The target is VATF from Hepatospora eriocheir.

Target sequence: MSDYSIGVIGDEETIKGLKIGGVEDKGQNIIKVTEEDSKKHISTQFYSLINNKSVVMIFISEFAADKIKNEIDDYDRFIPSILKIPSRKL

Starting nanobody, numbered sequentially along the chain: QVQLQESGGGLVQAGGSLRLSCAASGYTDGLFIMGWYRQAPGKEREFVAAIFSFGLTNYADSVKGRFTISRDNAKNTVYLQMNSLKPEDTAVYYCAAVDFSGGVTEYWGQGTQVTVSS

In silico complex, binder last:
């Protein structure tokens, strides 16, 4: 079985929580973002991850997913799967 | 607040099997990840296995093919079936859980001893 990875686009807390679940940093699969990051930046990182052949799943923090809602809604591939992680409600 | 209670540890001969359980109680809505870590004397705590609420499983390389994690979401209980046990599997096994619903909160159990004799 090839080495597959799990992608993450999220804040520090989300990344820490996913690492408890065994999500490993393999160099280009974990992208830290904040609510101050632009839609363009988050979208660029999203497309980088879905084009990474090793990535089979992407966890994305809810705030980041909200910023690129159209890109996620238009996304139609089975792999990588895109899963939203609830974020802090303010 | 969530409390995790491990059970099923004990003494077993090499080649044998054990099944660990971890029951979560309290406000368990939103436990997205449940899993197991272990710590042998004089060593750092290490990842063993995890299961996500939607069924994805992750395993450490050292246990792949021998250990199986499963989850009963209705009972908020995670199980670790440990087969083909080796002396190097001897450790205190800790249950862990992660809740993302109100921010990221991690919970840890008290641990259960697993001892594998040669």
């Amino acid at each position: 079985m090839s080495d597959y990875s799990i992608g993450v686009i999220g804040d520090e807390e989300t990344i820490k929580g996913l690492k408890i679940g065994g999500v490993e940093d393999k160099g280009q699969n974990i992208i830290k973002v904040t609510e101050e990051d632009s839609k363009k930046h988050i979208s660029t990182q999203f497309y980088s991850l879905i084009n990474n052949k090793s990535v089979v799943m992407i966890f994305i923090s809810e705030f980041a997913a909200d910023k690129i809602k159209n890109e996620i809604d238009d996304y139609d591939r089975f792999i990588p799967s895109i899963l939203k992680i609830p974020s802090r409600k303010l | 607040q969530v409390q995790l209670q491990e059970s099923g540890g004990g003494l077993v001969q090499a080649g044998g099997s054990l099944r660990l359980s971890c029951a979560a109680s309290g406000y368990t809505d939103g436990l997205f990840i449940m899993g197991w870590y272990r710590q042998a004397p004089g060593k750092e705590r290490e990842f063993v296995a995890a299961i996500f609420s939607f069924g994805l499983t992750n395993y450490a390389d050292s246990v792949k093919g021998r250990f199986t994690i499963s989850r009963d979401n209705a009972k908020n209980t995670v199980y670790l079936q440990m087969n083909s046990l080796k002396p190097e599997d001897t450790a205190v096994y800790y249950c862990a859980a992660v809740d993302f619903s109100g921010g990221v909160t991690e919970y840890w159990g008290q641990g259960t001893q697993v001892t594998v004799s040669s």

All structures and binding changes described here are computed predictions, not lab measurements.

The first candidate puts serine in place of Phe54 and leucine in place of Asn58, both in the binder's CDR2. Phe54 rests against the target's Met57, Phe59 and Leu83, while Asn58 hydrogen-bonds to the backbone of target Gly21. The pair is predicted to be affinity-preserving, so the starting design remains the template, the best design so far and the base for the next candidate. Ser54 only grazes Leu83, but Leu58 meets the target's Ile6 and Gly22, and binder Leu56 reaches Phe59. These new contacts may offset the lost ones.

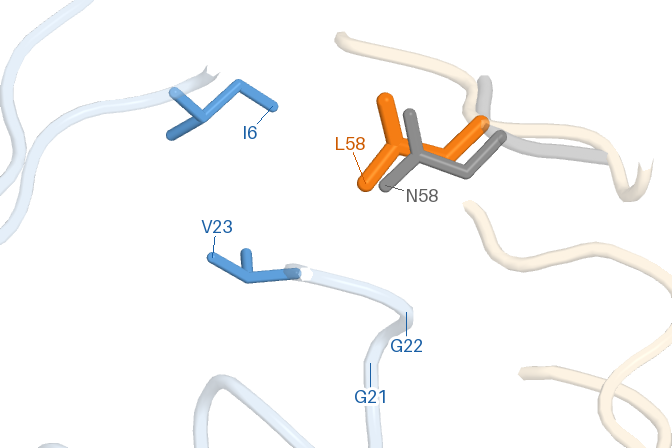
Leucine in place of Asn58 near target Ile6, Gly21, Gly22 and Val23, with the old side chain gray, the new one orange and the target's residues blue. These views use one predicted model apiece and draw its polar contacts as dashes; the discussion ignores those that don't recur across predictions.

Next come phenylalanine in place of Leu56 in CDR2 and tyrosine in place of Gly102 in CDR3. Leu56 touches target Met57, and Gly102 has no steady partner. With these mutations the modelled interaction is reinforced, and the candidate becomes the template. Phe56 spans the target's Ile6 and Met57, Tyr102 lies against Arg88, and binder Asn58 gains a hydrogen bond to the Gly22 backbone. Either ring could help by covering more surface, and this candidate cannot separate them.

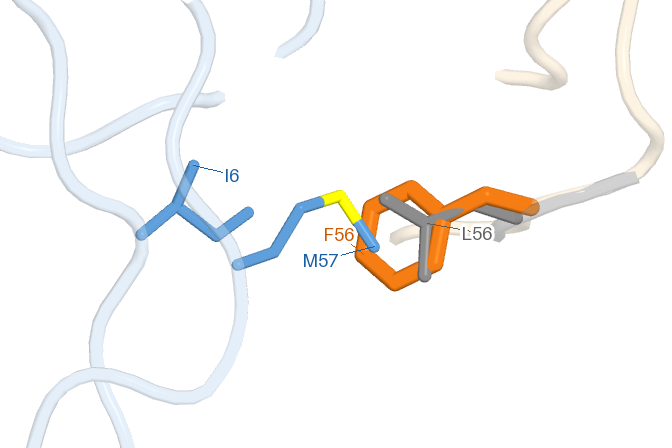
Phenylalanine in place of Leu56, with target Ile6 and Met57.

Another CDR2 pairing has tyrosine in place of Phe52, which touches target Gly21 and Phe59, and arginine in place of Phe56, which covers Ile6 and Met57. The complex shows severely impaired binding in the prediction, and both phenylalanines stay. Tyr52 hydrogen-bonds to the Gly21 backbone and Arg56 to target Ser81, but the Ile6 contact disappears, as does binder Asn58's bond to Gly21. Polar groups may be costly on this greasy surface, though neither mutation can be blamed alone.

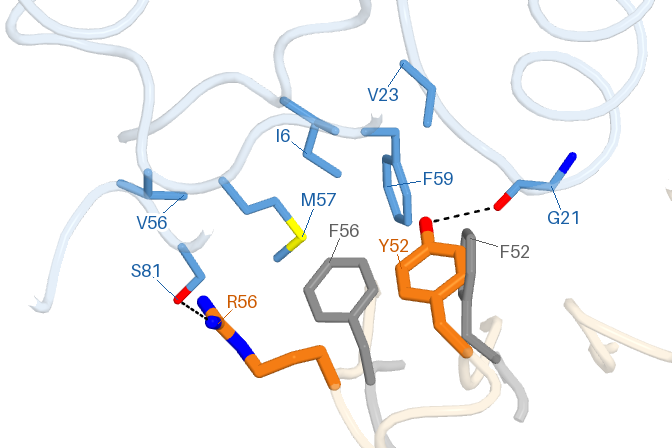
Tyrosine in place of Phe52 and arginine in place of Phe56, with target Ile6, Gly21, Met57, Phe59 and Ser81.

In CDR3, Val98 sits against Gly17 and Ile20 of a target helix. With arginine in place of Val98, predicted affinity falls far below the template's, and the valine is kept. The candidate cannot be placed reliably on the target, so its contacts are unknown. A long, charged side chain probably cannot fit where a compact, nonpolar one lies so close to the helix.

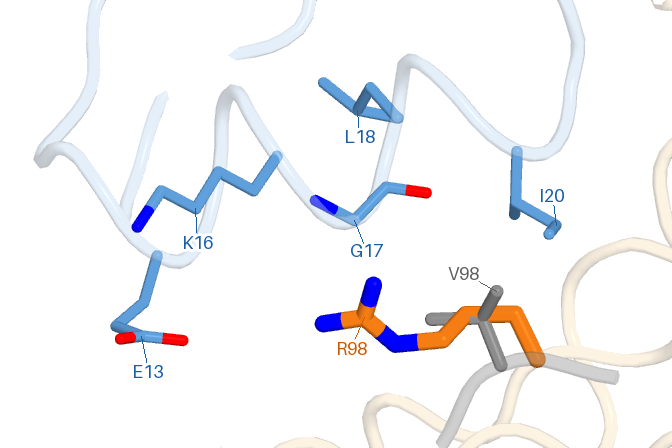
Arginine in place of Val98, with target Glu13, Lys16, Gly17, Leu18 and Ile20.

Farther along that loop, aspartate in place of Tyr102 removes the ring lying against target Arg88. This variant is predicted to preserve affinity, and the template keeps its tyrosine. Despite its opposite charge, Asp102 forms no lasting contact with the arginine, and binder Phe100 loses touch with target Thr14. The tyrosine appears dispensable, which hints that Phe56 supplied more of the earlier gain.

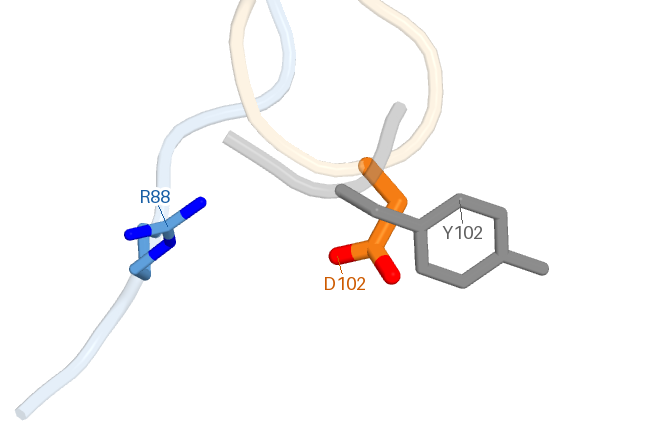
Aspartate in place of Tyr102, with target Arg88.

Back in CDR2, tryptophan goes in place of Ser53, which has no consistent contact with the target. Due to this mutation, the predicted interaction is strengthened, and Trp53 joins the template. The new ring meets target Phe59, while binder Phe32 gives up its contacts with Phe59 and Ile85. Tryptophan seems to take over this hydrophobic patch and cover it more effectively.

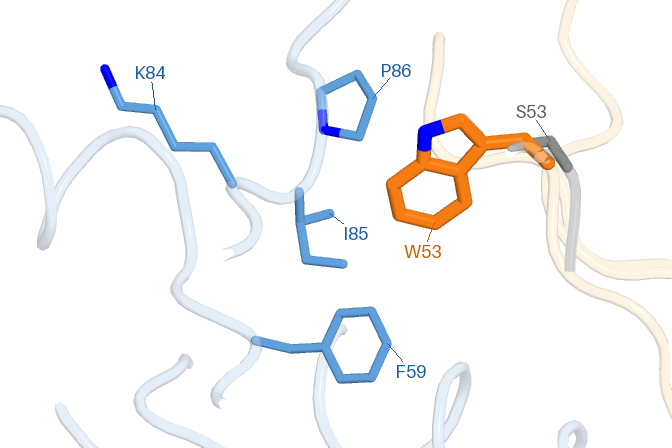
Tryptophan in place of Ser53, with target Phe59, Lys84, Ile85 and Pro86.

The next candidate combines tryptophan in place of Ser101 with methionine in place of Glu106, both in CDR3. Ser101 shares a backbone hydrogen bond with target Lys89, while Glu106 forms a salt bridge with Lys16 and touches Ile20. Following these mutations, computed binding is essentially unchanged, and neither is carried forward. Trp101 touches Pro86 and its backbone bonds to that of Arg88. Met106 lies along Lys16 and Ile20, and binder Trp108 also reaches Ile20. The extra nonpolar contact may simply balance the lost salt bridge.

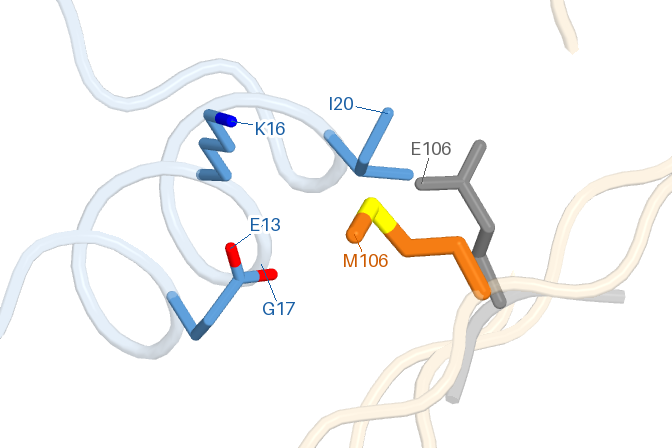
Methionine in place of Glu106, with target Glu13, Lys16, Gly17 and Ile20.

Tyrosine in place of Phe100 adds a single hydroxyl to a CDR3 ring nestled among the target's Gly17, Leu18 and Ile85. Expected affinity drops sharply relative to the template, which retains Phe100. Tyr100 still touches Gly17 and Ile85, and it hydrogen-bonds to the backbone at Thr14 and Leu18. Those bonds apparently do not repay the cost of squeezing a polar group into a snug, nonpolar site.

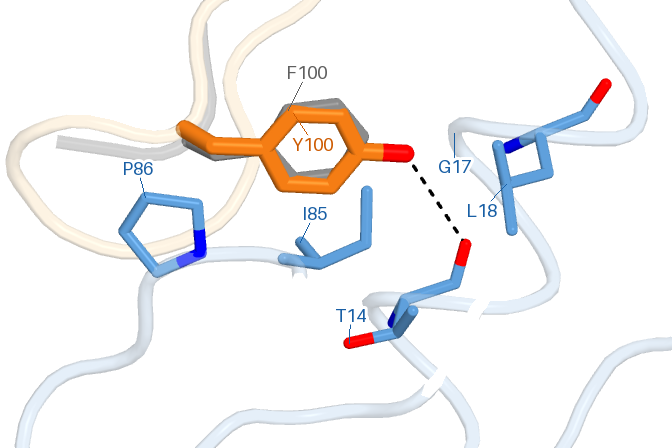
Tyrosine in place of Phe100, with target Thr14, Gly17, Leu18, Ile85 and Pro86.

In CDR1, aspartate goes in place of Phe32, whose only partner is now target Pro86. The variant is predicted to be affinity-enhancing and becomes the template. Asp32 still touches Pro86, and binder Phe100 now reaches that proline too. No salt bridge appears to explain the gain. With Trp53 already covering Phe59, removing a redundant ring may give the remaining aromatics room to settle.

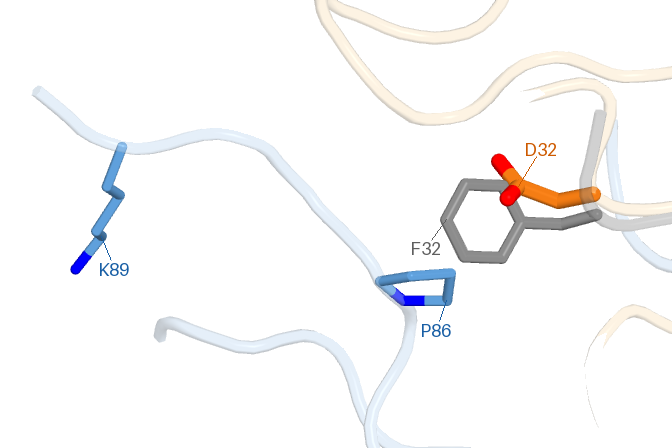
Aspartate in place of Phe32, with target Pro86 and Lys89.

Methionine in place of Phe100 puts a flexible chain where the ring now contacts the target's Gly17, Leu18, Ile85 and Pro86. The modelled interaction is badly undermined, and the mutation is dropped. Met100 touches only Thr14, and the losses spread: binder Ile33 leaves Gly21, Trp53 leaves Pro86 and Val98 leaves Gly17. Taken with the tyrosine result, this suggests that the site needs both the shape of a ring and a wholly nonpolar side chain.

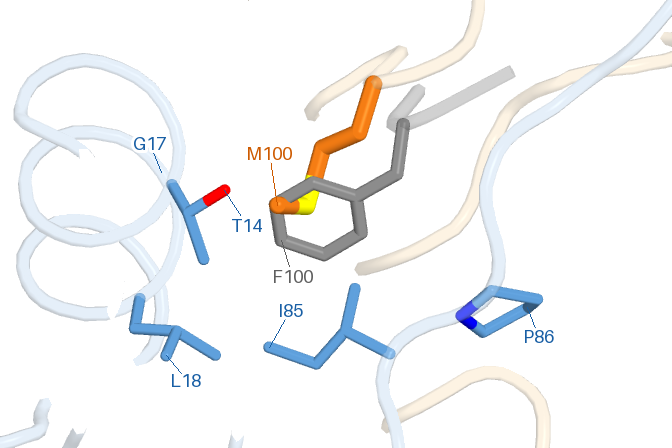
Methionine in place of Phe100, with target Thr14, Gly17, Leu18, Ile85 and Pro86.

At the start of CDR2, valine in place of Ala50 enlarges a side chain that sits directly against target Gly21. Following this mutation, the complex is predicted to bind far more weakly, so alanine stays. No trustworthy binding arrangement emerges. Glycine lets a partner come very close to the target's backbone, and there is probably no space for two more methyl groups.

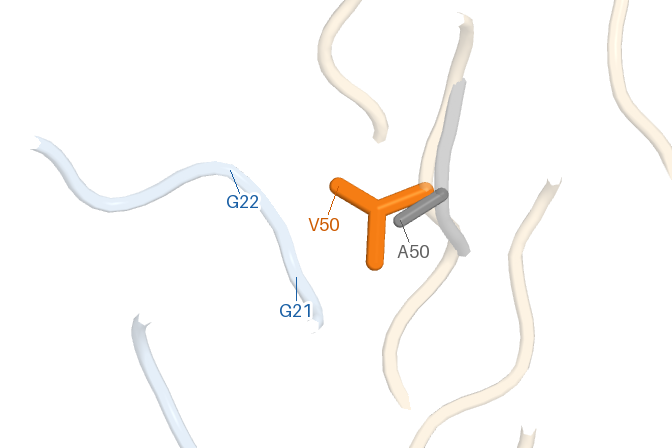
Valine in place of Ala50, laid onto the earlier design's pose, with target Gly21 and Gly22.

The CDR1 residue Ile33 also touches target Gly21, along with Leu18. With phenylalanine in place of Ile33, computed affinity is greatly decreased, and the template stands. This candidate also lacks a dependable position on the target. Both residues are hydrophobic, so the likelier problem is shape, with the rigid ring crowding the helix.

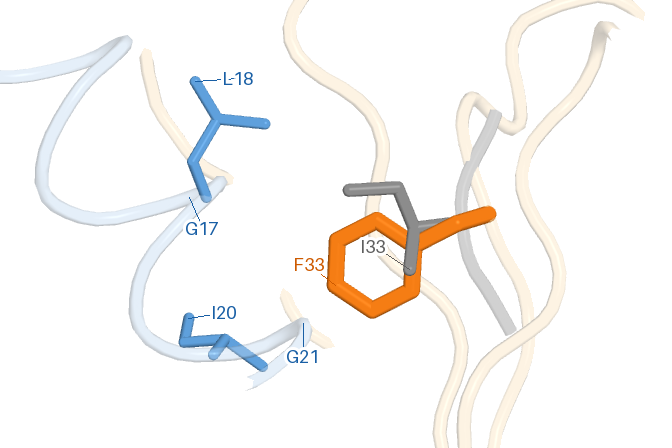
Phenylalanine in place of Ile33, with target Gly17, Leu18, Ile20 and Gly21.

Serine in place of Trp53 restores the original residue at a CDR2 position that now contacts the target's Phe59, Ile85 and Pro86. The reversal is predicted to be strongly affinity-lowering and is not kept. Ser53 finds no steady partner. Binder Phe52 also loses Gly21, Phe100 loses Pro86, and Ser101 loses its backbone bond to Arg88. The design may depend on tryptophan more than before, since Phe32 is no longer there to cover the patch.

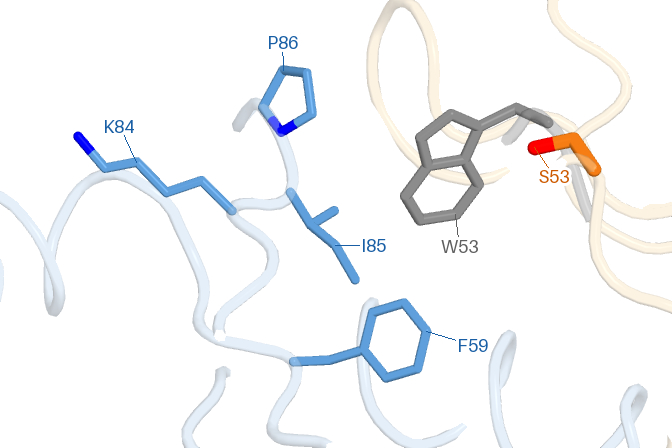
Serine in place of Trp53, with target Phe59, Lys84, Ile85 and Pro86.

Leucine in place of Trp53 offers the same three target residues a medium-sized nonpolar side chain. Due to this change, the predicted interaction is much weakened, and tryptophan remains. Leu53 makes no lasting contact, while binder Phe52, Val98 and Phe100 lose Gly21, Gly17 and Pro86, respectively. Since neither serine nor leucine substitutes, the reach and broad face of tryptophan probably matter beyond hydrophobicity alone.

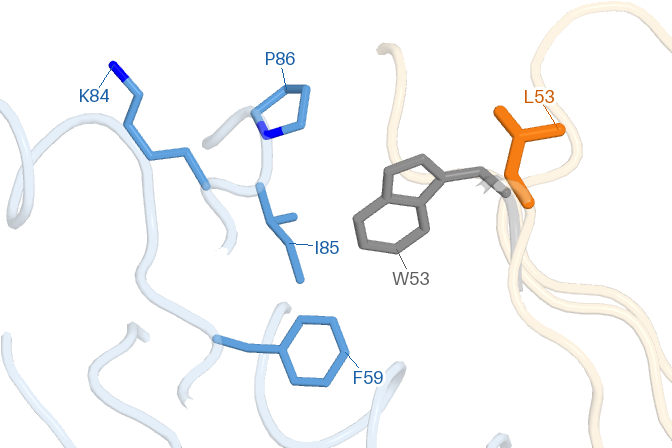
Leucine in place of Trp53, with target Phe59, Lys84, Ile85 and Pro86.

Next door, glutamine goes in place of Phe52, the ring that bridges target Gly21 and Phe59. The resulting complex shows heavily impaired binding in the model, and Phe52 stays. Its placement is too uncertain to read contacts from. A flexible amide is probably a poor match for this nonpolar spot, in keeping with the earlier candidate that carried Tyr52, although that one had a second mutation.

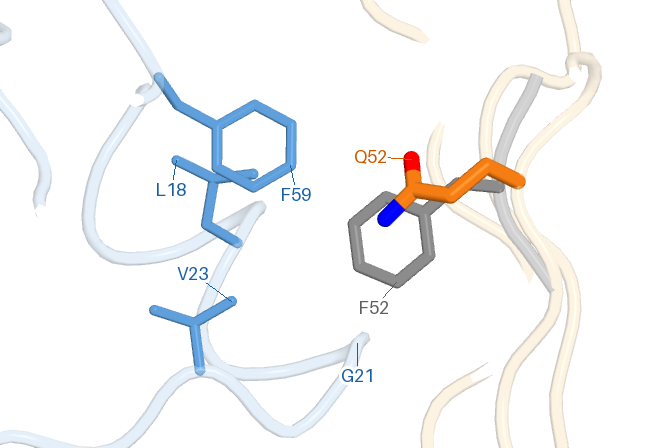
Glutamine in place of Phe52, laid onto the earlier design's pose, with target Leu18, Gly21, Val23 and Phe59.

Also in CDR2, Phe54 leans on the target's Phe59 and Leu83. With isoleucine in place of Phe54, expected affinity roughly matches the template's, and the mutation is not adopted. Ile54 keeps Leu83 and lets go of Phe59, which binder Phe52 and Trp53 still cover. The ring seems optional here, consistent with the earlier tolerance of serine alongside Leu58.

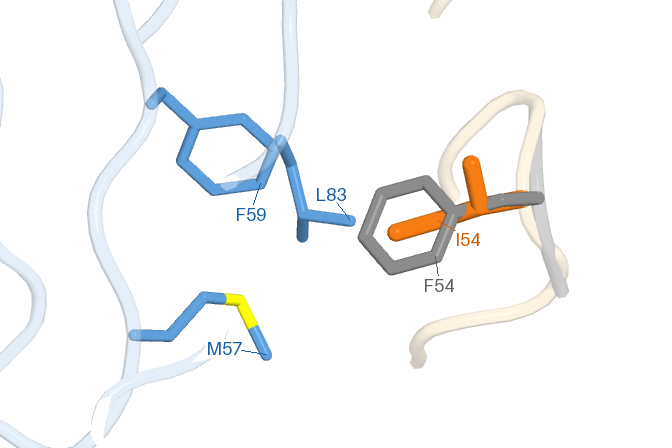
Isoleucine in place of Phe54, with target Met57, Phe59 and Leu83.

Alanine in place of Phe56 is then paired with tryptophan in place of Tyr102. The old CDR2 ring covers target Ile6 and Met57, and the old CDR3 ring touches Arg88. The combination is predicted to lower affinity substantially, leaving the template as it is. Ala56 no longer reaches the target steadily, while Trp102 keeps the Arg88 contact. Losing Phe56 is the more plausible cause, given that position 102 tolerated aspartate, but a penalty from the larger tryptophan cannot be excluded.

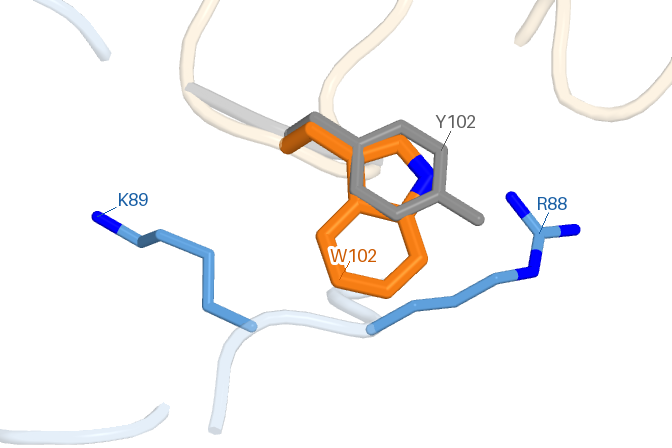
Tryptophan in place of Tyr102, with target Arg88 and Lys89.

The best design overall carries Asp32, Trp53, Phe56 and Tyr102. It is predicted to bind far better than the starting nanobody, with a confidently modelled interface.

Final sequence: QVQLQESGGGLVQAGGSLRLSCAASGYTDGLDIMGWYRQAPGKEREFVAAIFWFGFTNYADSVKGRFTISRDNAKNTVYLQMNSLKPEDTAVYYCAAVDFSYGVTEYWGQGTQVTVSS

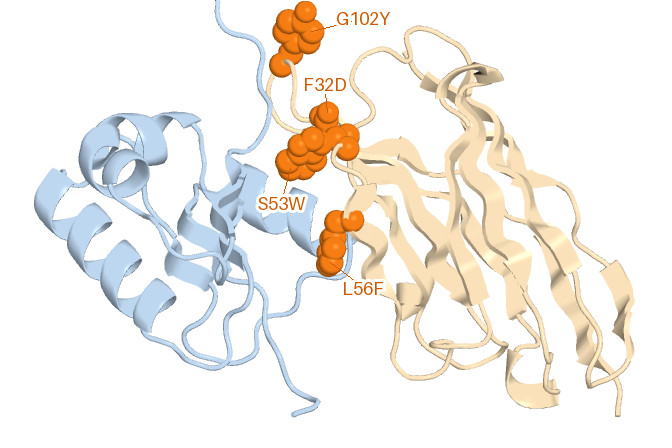
The whole final complex, with the target pale blue, the binder pale orange and the side chains that differ from the start as orange spheres.

For this target, the predictions favor a close, largely nonpolar fit around the helix from Gly17 to Gly21, with aromatic cover over the neighboring hydrophobic surface. On the binder, that means phenylalanine at 100 against Gly17, Leu18, Ile85 and Pro86, tryptophan at 53 across Phe59, Ile85 and Pro86, and phenylalanine at 52 between Gly21 and Phe59. Phenylalanine at 56, over Ile6 and Met57, also looks valuable, though it was only ever changed in pairs. Binder Ile33, Ala50 and Val98 face the helix and are best kept compact and nonpolar, while Tyr37 and Asn58 supply hydrogen bonds to the target's backbone from Lys19 to Gly22.

Binder positions 54 and 102 allow more freedom, as 101 and 106 do when changed together, and aspartate is favored over phenylalanine at 32 once Trp53 is present. The predictions argue against adding bulk opposite the target's Gly17 and Gly21, shrinking the central aromatics, or giving them polar groups, even when those groups form new hydrogen bonds.